# Side-chain preferences of an antibody against a PqqD family chaperone

The surface covered by the binder consisted mainly of helices and a connecting loop, with nonpolar side chains set among acidic residues and glutamines. It belonged to a lasso peptide biosynthesis PqqD family chaperone from Bacillaceae, and the binder was an antibody Fv.

Target sequence: MHSVHNLSVESMINRNLGFFASDMGGEKVLLSIDSGKYYNLGEIGGQIWDLIESKCSVNNLIETLTTEFAIEQDQCEVQVLEFLESLYKEGLIEIHEI

Starting design: VH: QVQLQQSGPGLVKPSQTLSLTCTVAGGSLIKRGSRWSWIRQPAGKGLEWIGRIDDDLETIYNPSLKSRVTISVDTSKNQFSLRLSSVTAEDTAVYYCARDTVSIFGNSYALEVWGKGTTVTVSS VL: AIRMTQSPSSLSASVGDRVTITCQASQDIGIALNWYQQKPGKAPKLLIYVASRLMTGVPSRFSGSGFGTDFTFTISSLQPEDIATYYCQQDGSDPVTFGQGTKLEIK

Co-folded model of the target and the binder:
Amino acid sequence: MHSVHNLSVESMINRNLGFFASDMGGEKVLLSIDSGKYYNLGEIGGQIWDLIESKCSVNNLIETLTTEFAIEQDQCEVQVLEFLESLYKEGLIEIHEI
Amino acid sequence: QVQLQQSGPGLVKPSQTLSLTCTVAGGSLIKRGSRWSWIRQPAGKGLEWIGRIDDDLETIYNPSLKSRVTISVDTSKNQFSLRLSSVTAEDTAVYYCARDTVSIFGNSYALEVWGKGTTVTVSS
Amino acid sequence: AIRMTQSPSSLSASVGDRVTITCQASQDIGIALNWYQQKPGKAPKLLIYVASRLMTGVPSRFSGSGFGTDFTFTISSLQPEDIATYYCQQDGSDPVTFGQGTKLEIK
């Protein structure tokens, strides 16, 4: 089981460097420069990737997504936290606790 | 939180058009990533997906019903509607409207929010 | 259209039992598989999405697993309020299709 430092809605996150991004049919695809691995983030995951270009709080990310997309707030929170945890496990983001 | 209120007649005569409306409360019908579905269930039987309309007004219909189905929106009333033409007794069922919830994972959807259902009987 | 086959069609179990329902897709759907609970006279309720993820507020005794064509839904310790019909549903290909349902009763 991969885990992170108590990732929560108060956490701050940002991208790691070393990835080339491409928009392919409305979906975001990342290529790791170091490993050559591909990551298809999809449409909403691509929006998350764009929103975390600068350091931001998970809470602000959730607010933006629930305003823009058809997803309920409590469900959005669960999915965003799980998605960010998977990105952290793959080394795509950093997580900062307050 | 989004809620769905269904309206429409419970009794329809054979060969006529069934018309049902679903009113969206607590959210916007045209929010990005929105998908709005109709599903039906004959008494004592399973669920049959009828079709959907998305936020850019594209429709997808179950091929078994495609020639008889129209799903549309009225954004001024925050409503989406089902029309099913040329009904027969085989169209007797409970009809549900639902909102597909977008999932970050797998680029897939699930039917998270359901109306209470409208029992429709097709009878002369 | 992708055909979804649930097993068993009906099931009778005691409170506290582990209950398992399976769902088989006629084609590979990856993880695009959802599970619903429908109590008599009510609309279906989404319990599990993308094969294994619980909806907010769903008790942890419910779980799902699977990939590709073979999926499993489990209630780890059956409770009286779990009397319902359960449906799987694929979202991997249009048209959306449901399994035929599994009626669960308490004996």
């Amino acid at each position: 089981m991969h885990s992170v430092h108590n990732l929560s809605v108060e956490s701050m996150i940002n991208r790691n460097l070393g990835f080339f991004a491409s928009d392919m049919g409305g979906e975001k695809v990342l290529l790791s420069i170091d490993s050559g691995k591909y990551y298809n983030l999809g449409e909403i995951g691509g929006q998350i990737w764009d929103l975390i270009e600068s350091k931001c709080s998970v809470n602000n990310l959730i607010e933006t997504l629930t305003t823009e997309f058809a997803i309920e707030q409590d469900q959005c929170e669960v999915q965003v936290l799980e998605f960010l945890e998977s990105l952290y496990k793959e080394g795509l983001i950093e997580i900062h606790e307050i | 939180q989004v809620q769905l209120q269904q309206s429409g007649p419970g009794l329809v005569k054979p060969s006529q058009t069934l018309s049902l409306t679903c009113t969206v409360a607590g959210g916007s019908l045209i929010k990005r990533g929105s998908r709005w579905s109709w599903i039906r269930q004959p008494a004592g039987k399973g669920l049959e997906w009828i079709g959907r309309i998305d936020d850019d007004l594209e429709t997808i219909y179950n091929p078994s019903l495609k020639s008889r189905v129209t799903i549309s929106v009225d954004t001024s009333k925050n409503q989406f509607s089902l029309r099913l033409s040329s009904v027969t007794a085989e169209d007797t069922a409970v009809y549900y409207c639902a909102r597909d919830t977008v999932s970050i994972f797998g680029n897939s959807y699930a039917l998270e929010v359901w109306g209470k259902g409208t029992t429709v009987t097709v009878s002369s | 259209a992708i055909r979804m086959t649930q097993s068993p069609s009906s099931l009778s179990a005691s409170v506290g039992d582990r209950v398992t329902i399976t769902c088989q897709a006629s084609q590979d759907i990856g993880i695009a598989l959802n599970w619903y609970q429908q109590k008599p006279g009510k609309a279906p309720k989404l319990l599990i999405y993308v094969a294994s993820r619980l909806m907010t507020g769903v008790p942890s005794r419910f779980s799902g697993s699977g990939f590709g064509t073979d999926f499993t839904f489990t209630i780890s310790s059956l409770q009286p309020e779990d009397i319902a019909t359960y449906y799987c549903q694929q979202d991997g290909s249009d048209p959306v299709t449901f399994g035929q349902g599994t009626k669960l009763e308490i004996k």

All structures and effects on binding were computed, and should be read as plausible estimates rather than measurements. Numbering is sequential along each chain; binder residues are marked VH or VL, and unmarked residues belong to the target. Each candidate was made from the best design so far and compared with it, and only improvements were carried forward.

## CDR-H3 against the target helices

The first candidate carried VH I104L. Its predicted affinity for the target worsened. The original isoleucine lay against I44, I48, Q79, V80 and F83, and its backbone hydrogen-bonded to Q79. The leucine variant could not be placed reliably. Since the two side chains are similarly nonpolar, the site may have preferred the shape of isoleucine, which branches nearer the backbone.

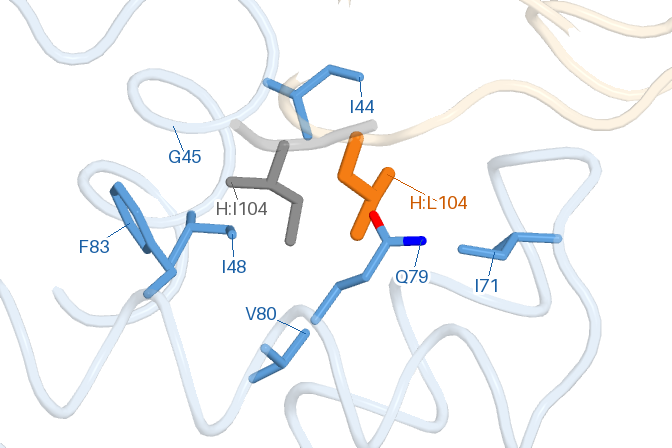
VH I104L is shown near I44, I48, V80 and F83, with the old side chain gray, the new one orange and target residues blue. Throughout, dashed lines are the polar contacts of just the one model drawn; the text counts only contacts that most of the models share.

Modeling suggested that VH I104E loosened binding relative to the starting design. No dependable arrangement emerged, but a carboxylate would probably be costly to bury in the largely nonpolar patch that isoleucine had occupied.

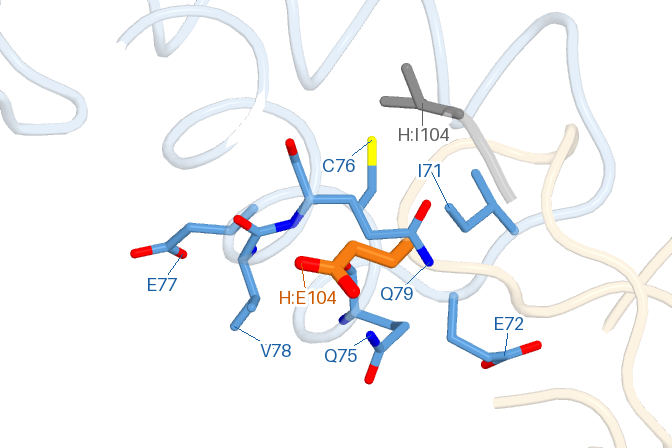
VH I104E is laid onto the earlier pose, near I71, E72, Q75 and Q79.

Swapped into the starting design, VH F105V left predicted binding about the same and was not retained. Phenylalanine had rested on Q79, E82 and F83. The contacts of valine were uncertain, although the result hinted that an aromatic ring was dispensable.

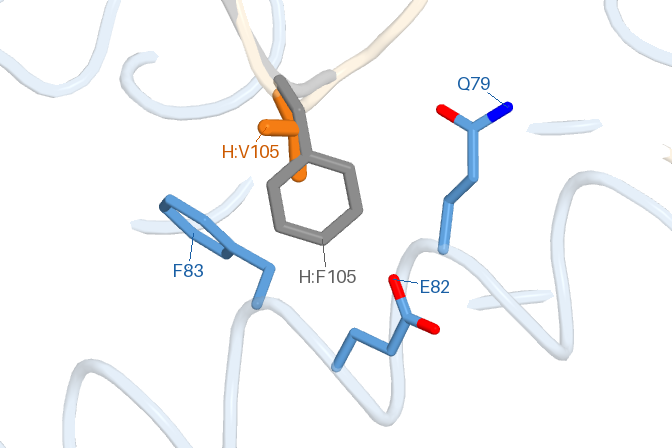
VH F105V is shown beside Q79, E82 and F83.

## The heavy-chain loops and the surface around A70

The next candidate combined VH K31Q/F105Y, and its predicted affinity fell. In CDR-H1, VH K31 had hydrogen-bonded to the T66 backbone and lain along T67, F69 and A70. Glutamine removed a positive charge near an acidic surface, while tyrosine added a hydroxyl in CDR-H3. The complex was poorly defined, and the two effects could not be separated.

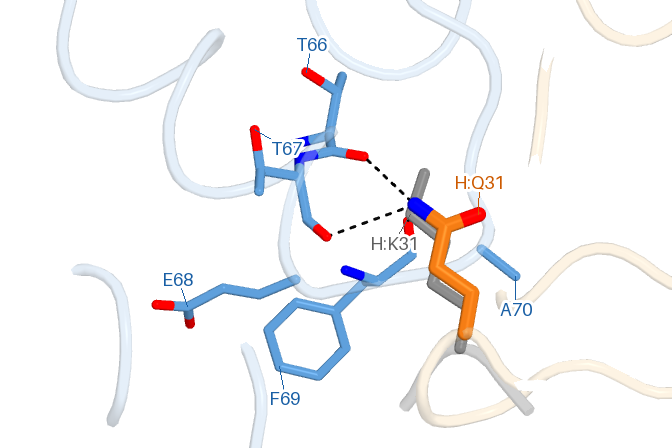
VH K31Q is shown with the target stretch from T66 to A70.

Modeling indicated that VH K31L/F105Q weakened binding. Leucine could not supply the side-chain hydrogen bond of lysine, and glutamine put a polar group where a ring had met F83. Either might have mattered, but no reliable structure was obtained.

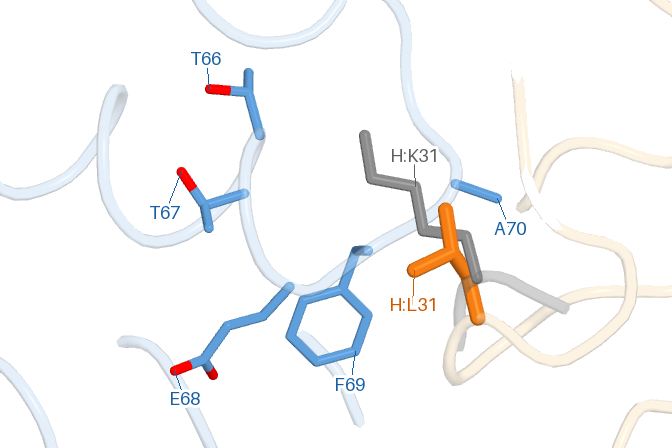
VH K31L is shown near T66, T67, F69 and A70.

Introduced together, VH K31N/G33E were predicted to impair binding. VH G33 had only grazed A70, and the new contacts were unresolved. Asparagine may have lacked the reach of lysine, or glutamate may have restricted the loop and brought unwelcome negative charge.

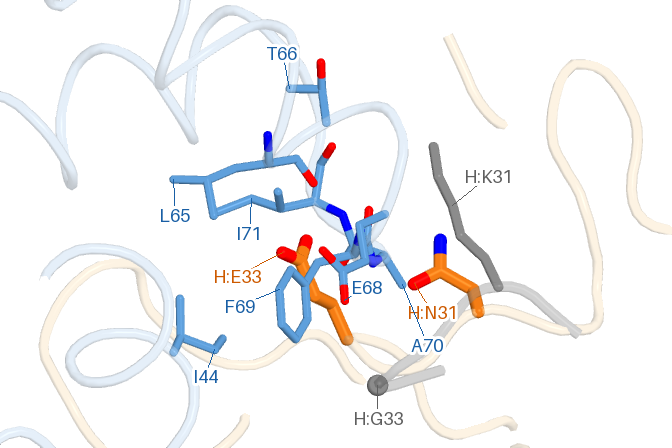
VH K31N/G33E is laid onto the earlier pose, near T66, E68, F69 and A70.

Another candidate carried VH S34D. Computed affinity declined. Serine had made only marginal contact with A70, and the aspartate variant had no trustworthy placement. Repulsion from the acidic target was one possible cause.

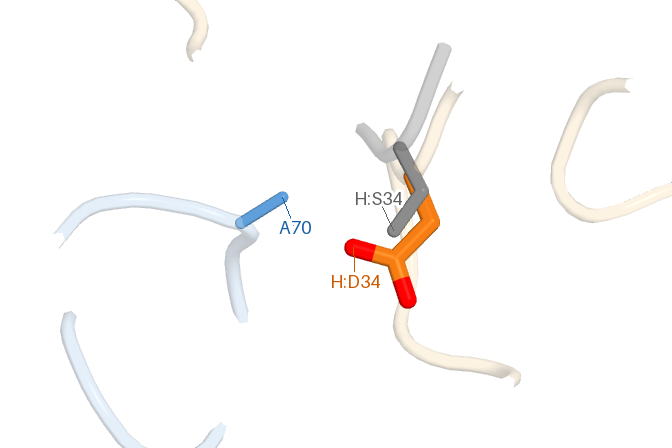
VH S34D is shown beside A70.

The calculation suggested that VH T101W loosened binding. This CDR-H3 threonine had just brushed A70. An indole ring may have been too bulky there, although the variant's geometry was too uncertain to show a clash.

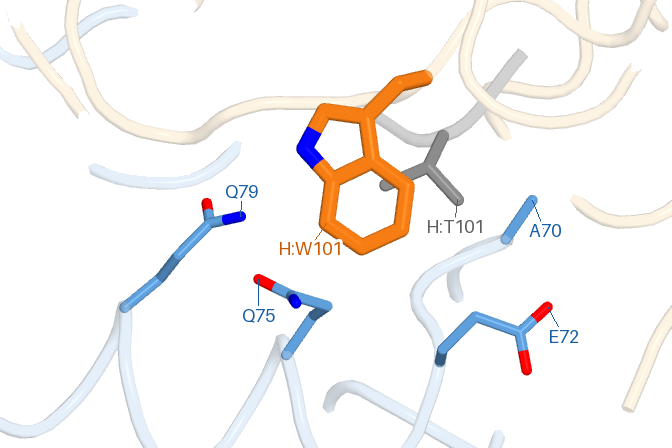
VH T101W is shown with A70, E72, Q75 and Q79.

Placed in the starting design, VH S34A boosted predicted binding and was carried forward. Alanine, like serine, scarcely reached A70, so the effect seemed indirect. VH R32 gained a hydrogen bond to Q47, VH I104 exchanged contacts with I48 and V80 for F69 and I71, and VH V102 left I44. Removing the hydroxyl may have let the loops settle differently.

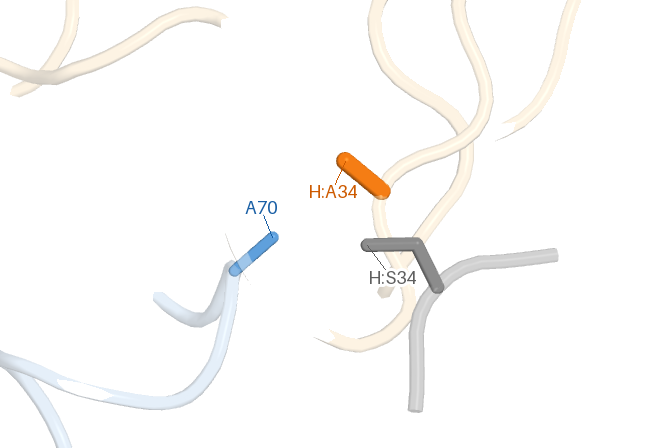
VH S34A is shown next to A70.

## CDR-H3 and the light-chain edge

The following candidate added VH F105Y alone. Predicted affinity worsened. In the best design so far, phenylalanine contacted I44, I48, Q79 and F83. Tyrosine hydrogen-bonded to the backbones of Q79 and F83 but packed only against Q79, and VH R32 lost its bond to Q47. The new polar contacts apparently did not repay the lost nonpolar packing.

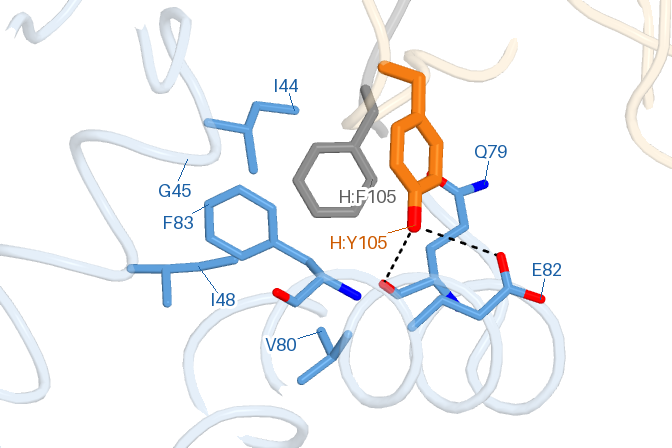
VH F105Y is shown among I44, I48, Q79 and F83.

The modeled complex suggested that VH V102L with VL M55F tightened binding, and both substitutions were kept. Valine had offered a backbone hydrogen bond to Q79, whereas the longer leucine packed against E43 and I44. In CDR-L2, phenylalanine rested on Q75 as methionine had. Elsewhere, VH K31 gained contact with T67 and E68 and VH R99 bonded to the A70 backbone, while VH R32 and VH S103 lost hydrogen bonds. Fuller packing was a plausible explanation, but neither substitution was tested alone.

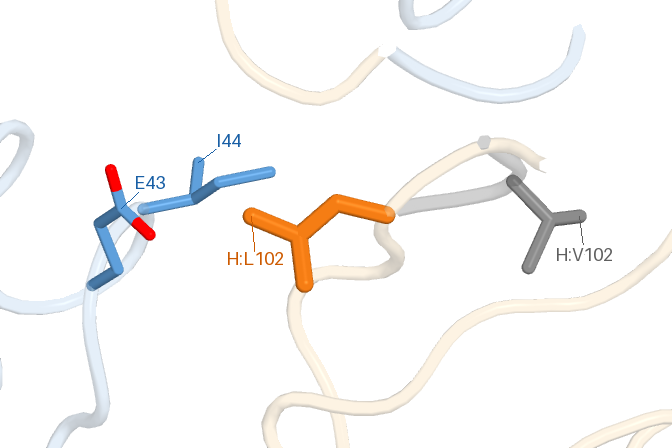
VH V102L is shown near E43 and I44, with the old binder laid onto the new pose.

Swapped into the best design so far, VH N107W with VL Y49F severely impaired predicted binding. The asparagine had touched E27 and G42 and hydrogen-bonded to E27 and the E43 backbone, while the framework tyrosine had bonded to Q79. The variant could not be positioned with confidence. Loss of either polar group, or the bulk of tryptophan, could have been responsible.

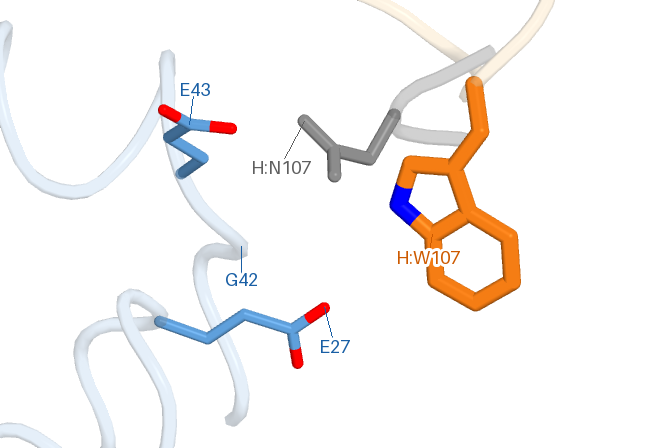
VH N107W is shown with E27, G42 and E43.

A further candidate paired VH I104Y with VL T56V. Its predicted affinity dropped sharply. Tyrosine kept the backbone bond to Q79 and contact with Q79 and F83, but lost I44 and V80, again suggesting a site fitted to isoleucine. Valine preserved the packing and backbone bond of threonine but lacked its side-chain hydrogen bonds to D74 and Q75. Both losses may have contributed.

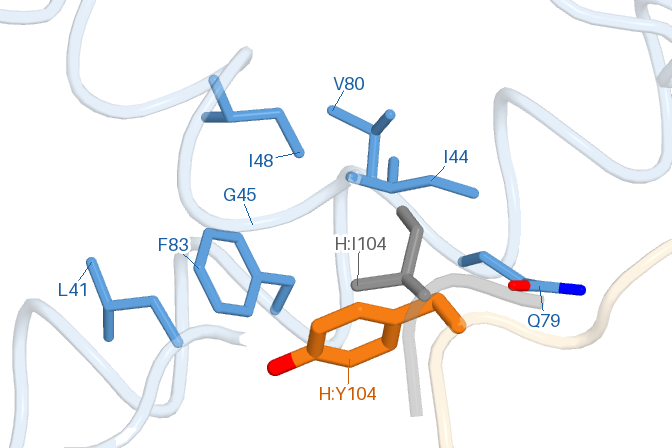
VH I104Y is shown among I44, Q79, V80 and F83.

## CDR-H1 and CDR-H3 near E43 and E68

The modeled complex indicated that VH R32K/L102M weakened binding. Arginine had formed salt bridges with E43 and E68; lysine made neither, though it kept contact with F69 and the backbone bond to A70. Methionine met E43 and I44 as leucine had. The contacts thus pointed toward the loss of arginine's broad guanidinium group, without excluding a cost from methionine.

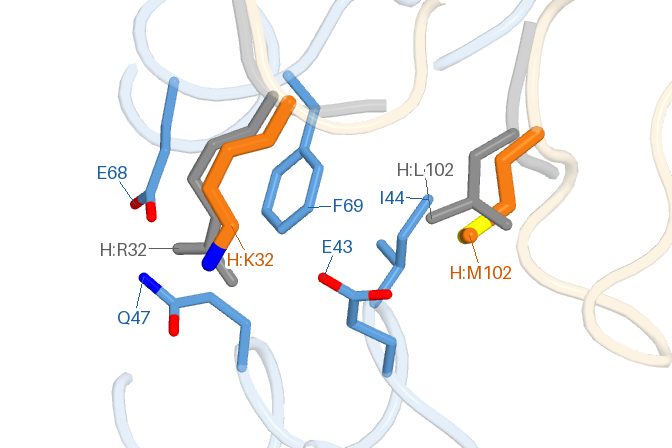
VH R32K/L102M is shown with E43, I44, E68 and F69.

Introduced into the best design so far, VH R32N/S103P was predicted to impair binding greatly. Asparagine hydrogen-bonded to the E68 backbone but could not replace the salt bridges, and neighboring VH K31 lost contact with T67 and E68. Proline, like serine, only skimmed I44 and Q79, although it may have added a penalty by constraining CDR-H3.

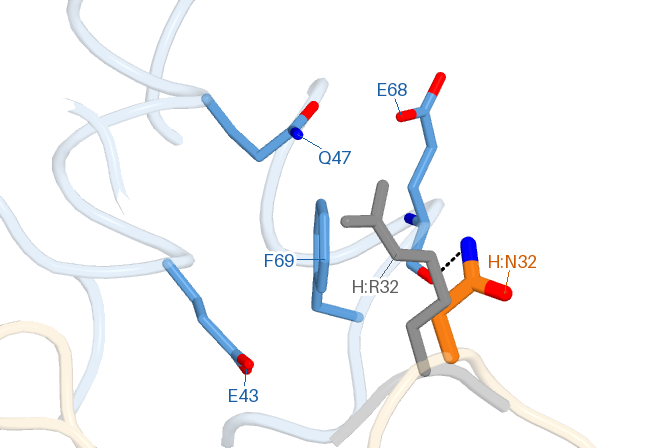
VH R32N is shown with E43, Q47, E68 and F69.

## The helix around E82 and outlying loop positions

The next candidate joined VH F105I to VL G92Y. Predicted affinity improved greatly, and both were retained. Isoleucine kept the packing on Q79, E82 and F83 and added a backbone hydrogen bond to Q79. Nearby, VH I104 reached I71 and VL R53 packed against E82. In CDR-L3, neither glycine nor tyrosine made lasting target contact. The smaller isoleucine may have seated CDR-H3 more closely, but an indirect contribution from tyrosine remained possible.

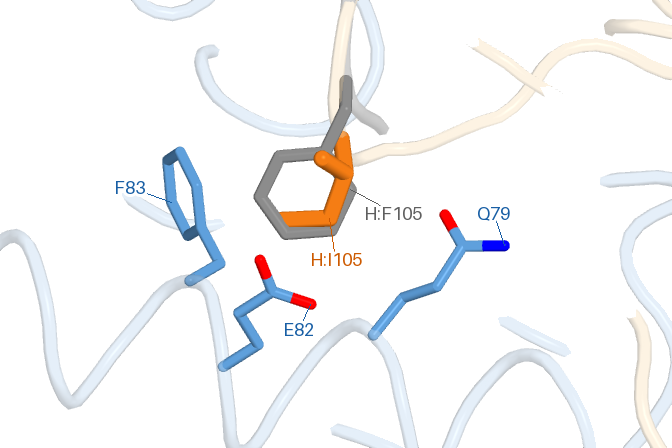
VH F105I is shown beside Q79, E82 and F83.

Modeling suggested that VH L29I/R35Y left binding essentially unchanged, so the pair was not kept. Neither CDR-H1 position engaged the target consistently before or after substitution. Contacts gained elsewhere, by VH R32 and VH R99, may have offset those lost by VH K31 and VL R53.

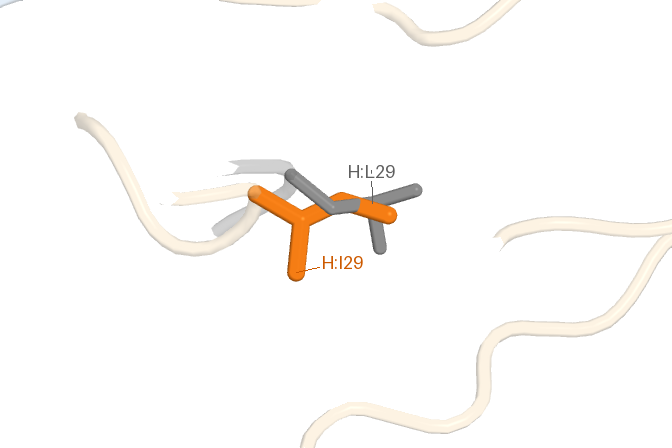
VH L29I is shown with no target residue close enough to be drawn.

## The interface as a whole

The best design overall carried VH S34A/V102L/F105I and VL M55F/G92Y. It was predicted to bind far better than the starting design, with a confidently modeled interface.

Final design: VH: QVQLQQSGPGLVKPSQTLSLTCTVAGGSLIKRGARWSWIRQPAGKGLEWIGRIDDDLETIYNPSLKSRVTISVDTSKNQFSLRLSSVTAEDTAVYYCARDTLSIIGNSYALEVWGKGTTVTVSS VL: AIRMTQSPSSLSASVGDRVTITCQASQDIGIALNWYQQKPGKAPKLLIYVASRLFTGVPSRFSGSGFGTDFTFTISSLQPEDIATYYCQQDYSDPVTFGQGTKLEIK

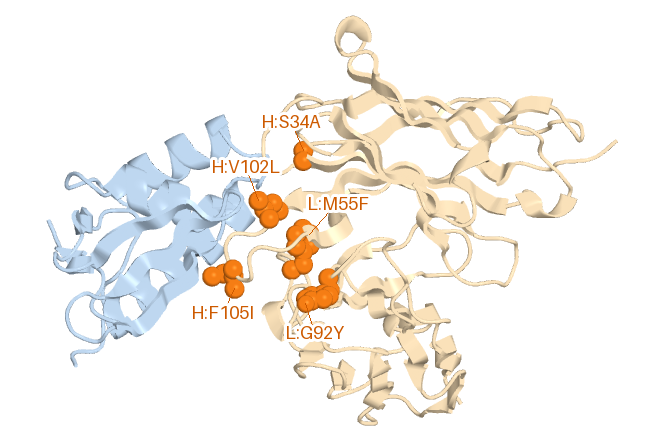
The final complex is shown with the target pale blue, the binder pale orange and side chains that differ from the start as orange spheres.

The predictions favored an aliphatic center in CDR-H3: leucine at VH 102 against E43 and I44, isoleucine at VH 104 in the patch formed by I44, I48, I71, V80 and F83, and isoleucine at VH 105 along Q79, E82 and F83. The gains at VH 102 and VH 105 came together with VL F55 and VL Y92, respectively. Only alanine at VH 34 was favored as a single substitution.

Around this center, the preferred models placed positive side chains at the acidic rim, with VH R32 bridging E43 and E68, VH R99 meeting E72, VL R53 meeting E82, and VH K31 reaching the T66 backbone. They also retained the hydrogen-bonding side chains of VH N107, VL Y49 and VL T56, although these were changed only in pairs. The predictions argued against replacing VH I104, even with leucine, and against aspartate at VH 34, tryptophan at VH 101, polar groups at VH 105, and combinations that gave up the salt bridges of VH R32.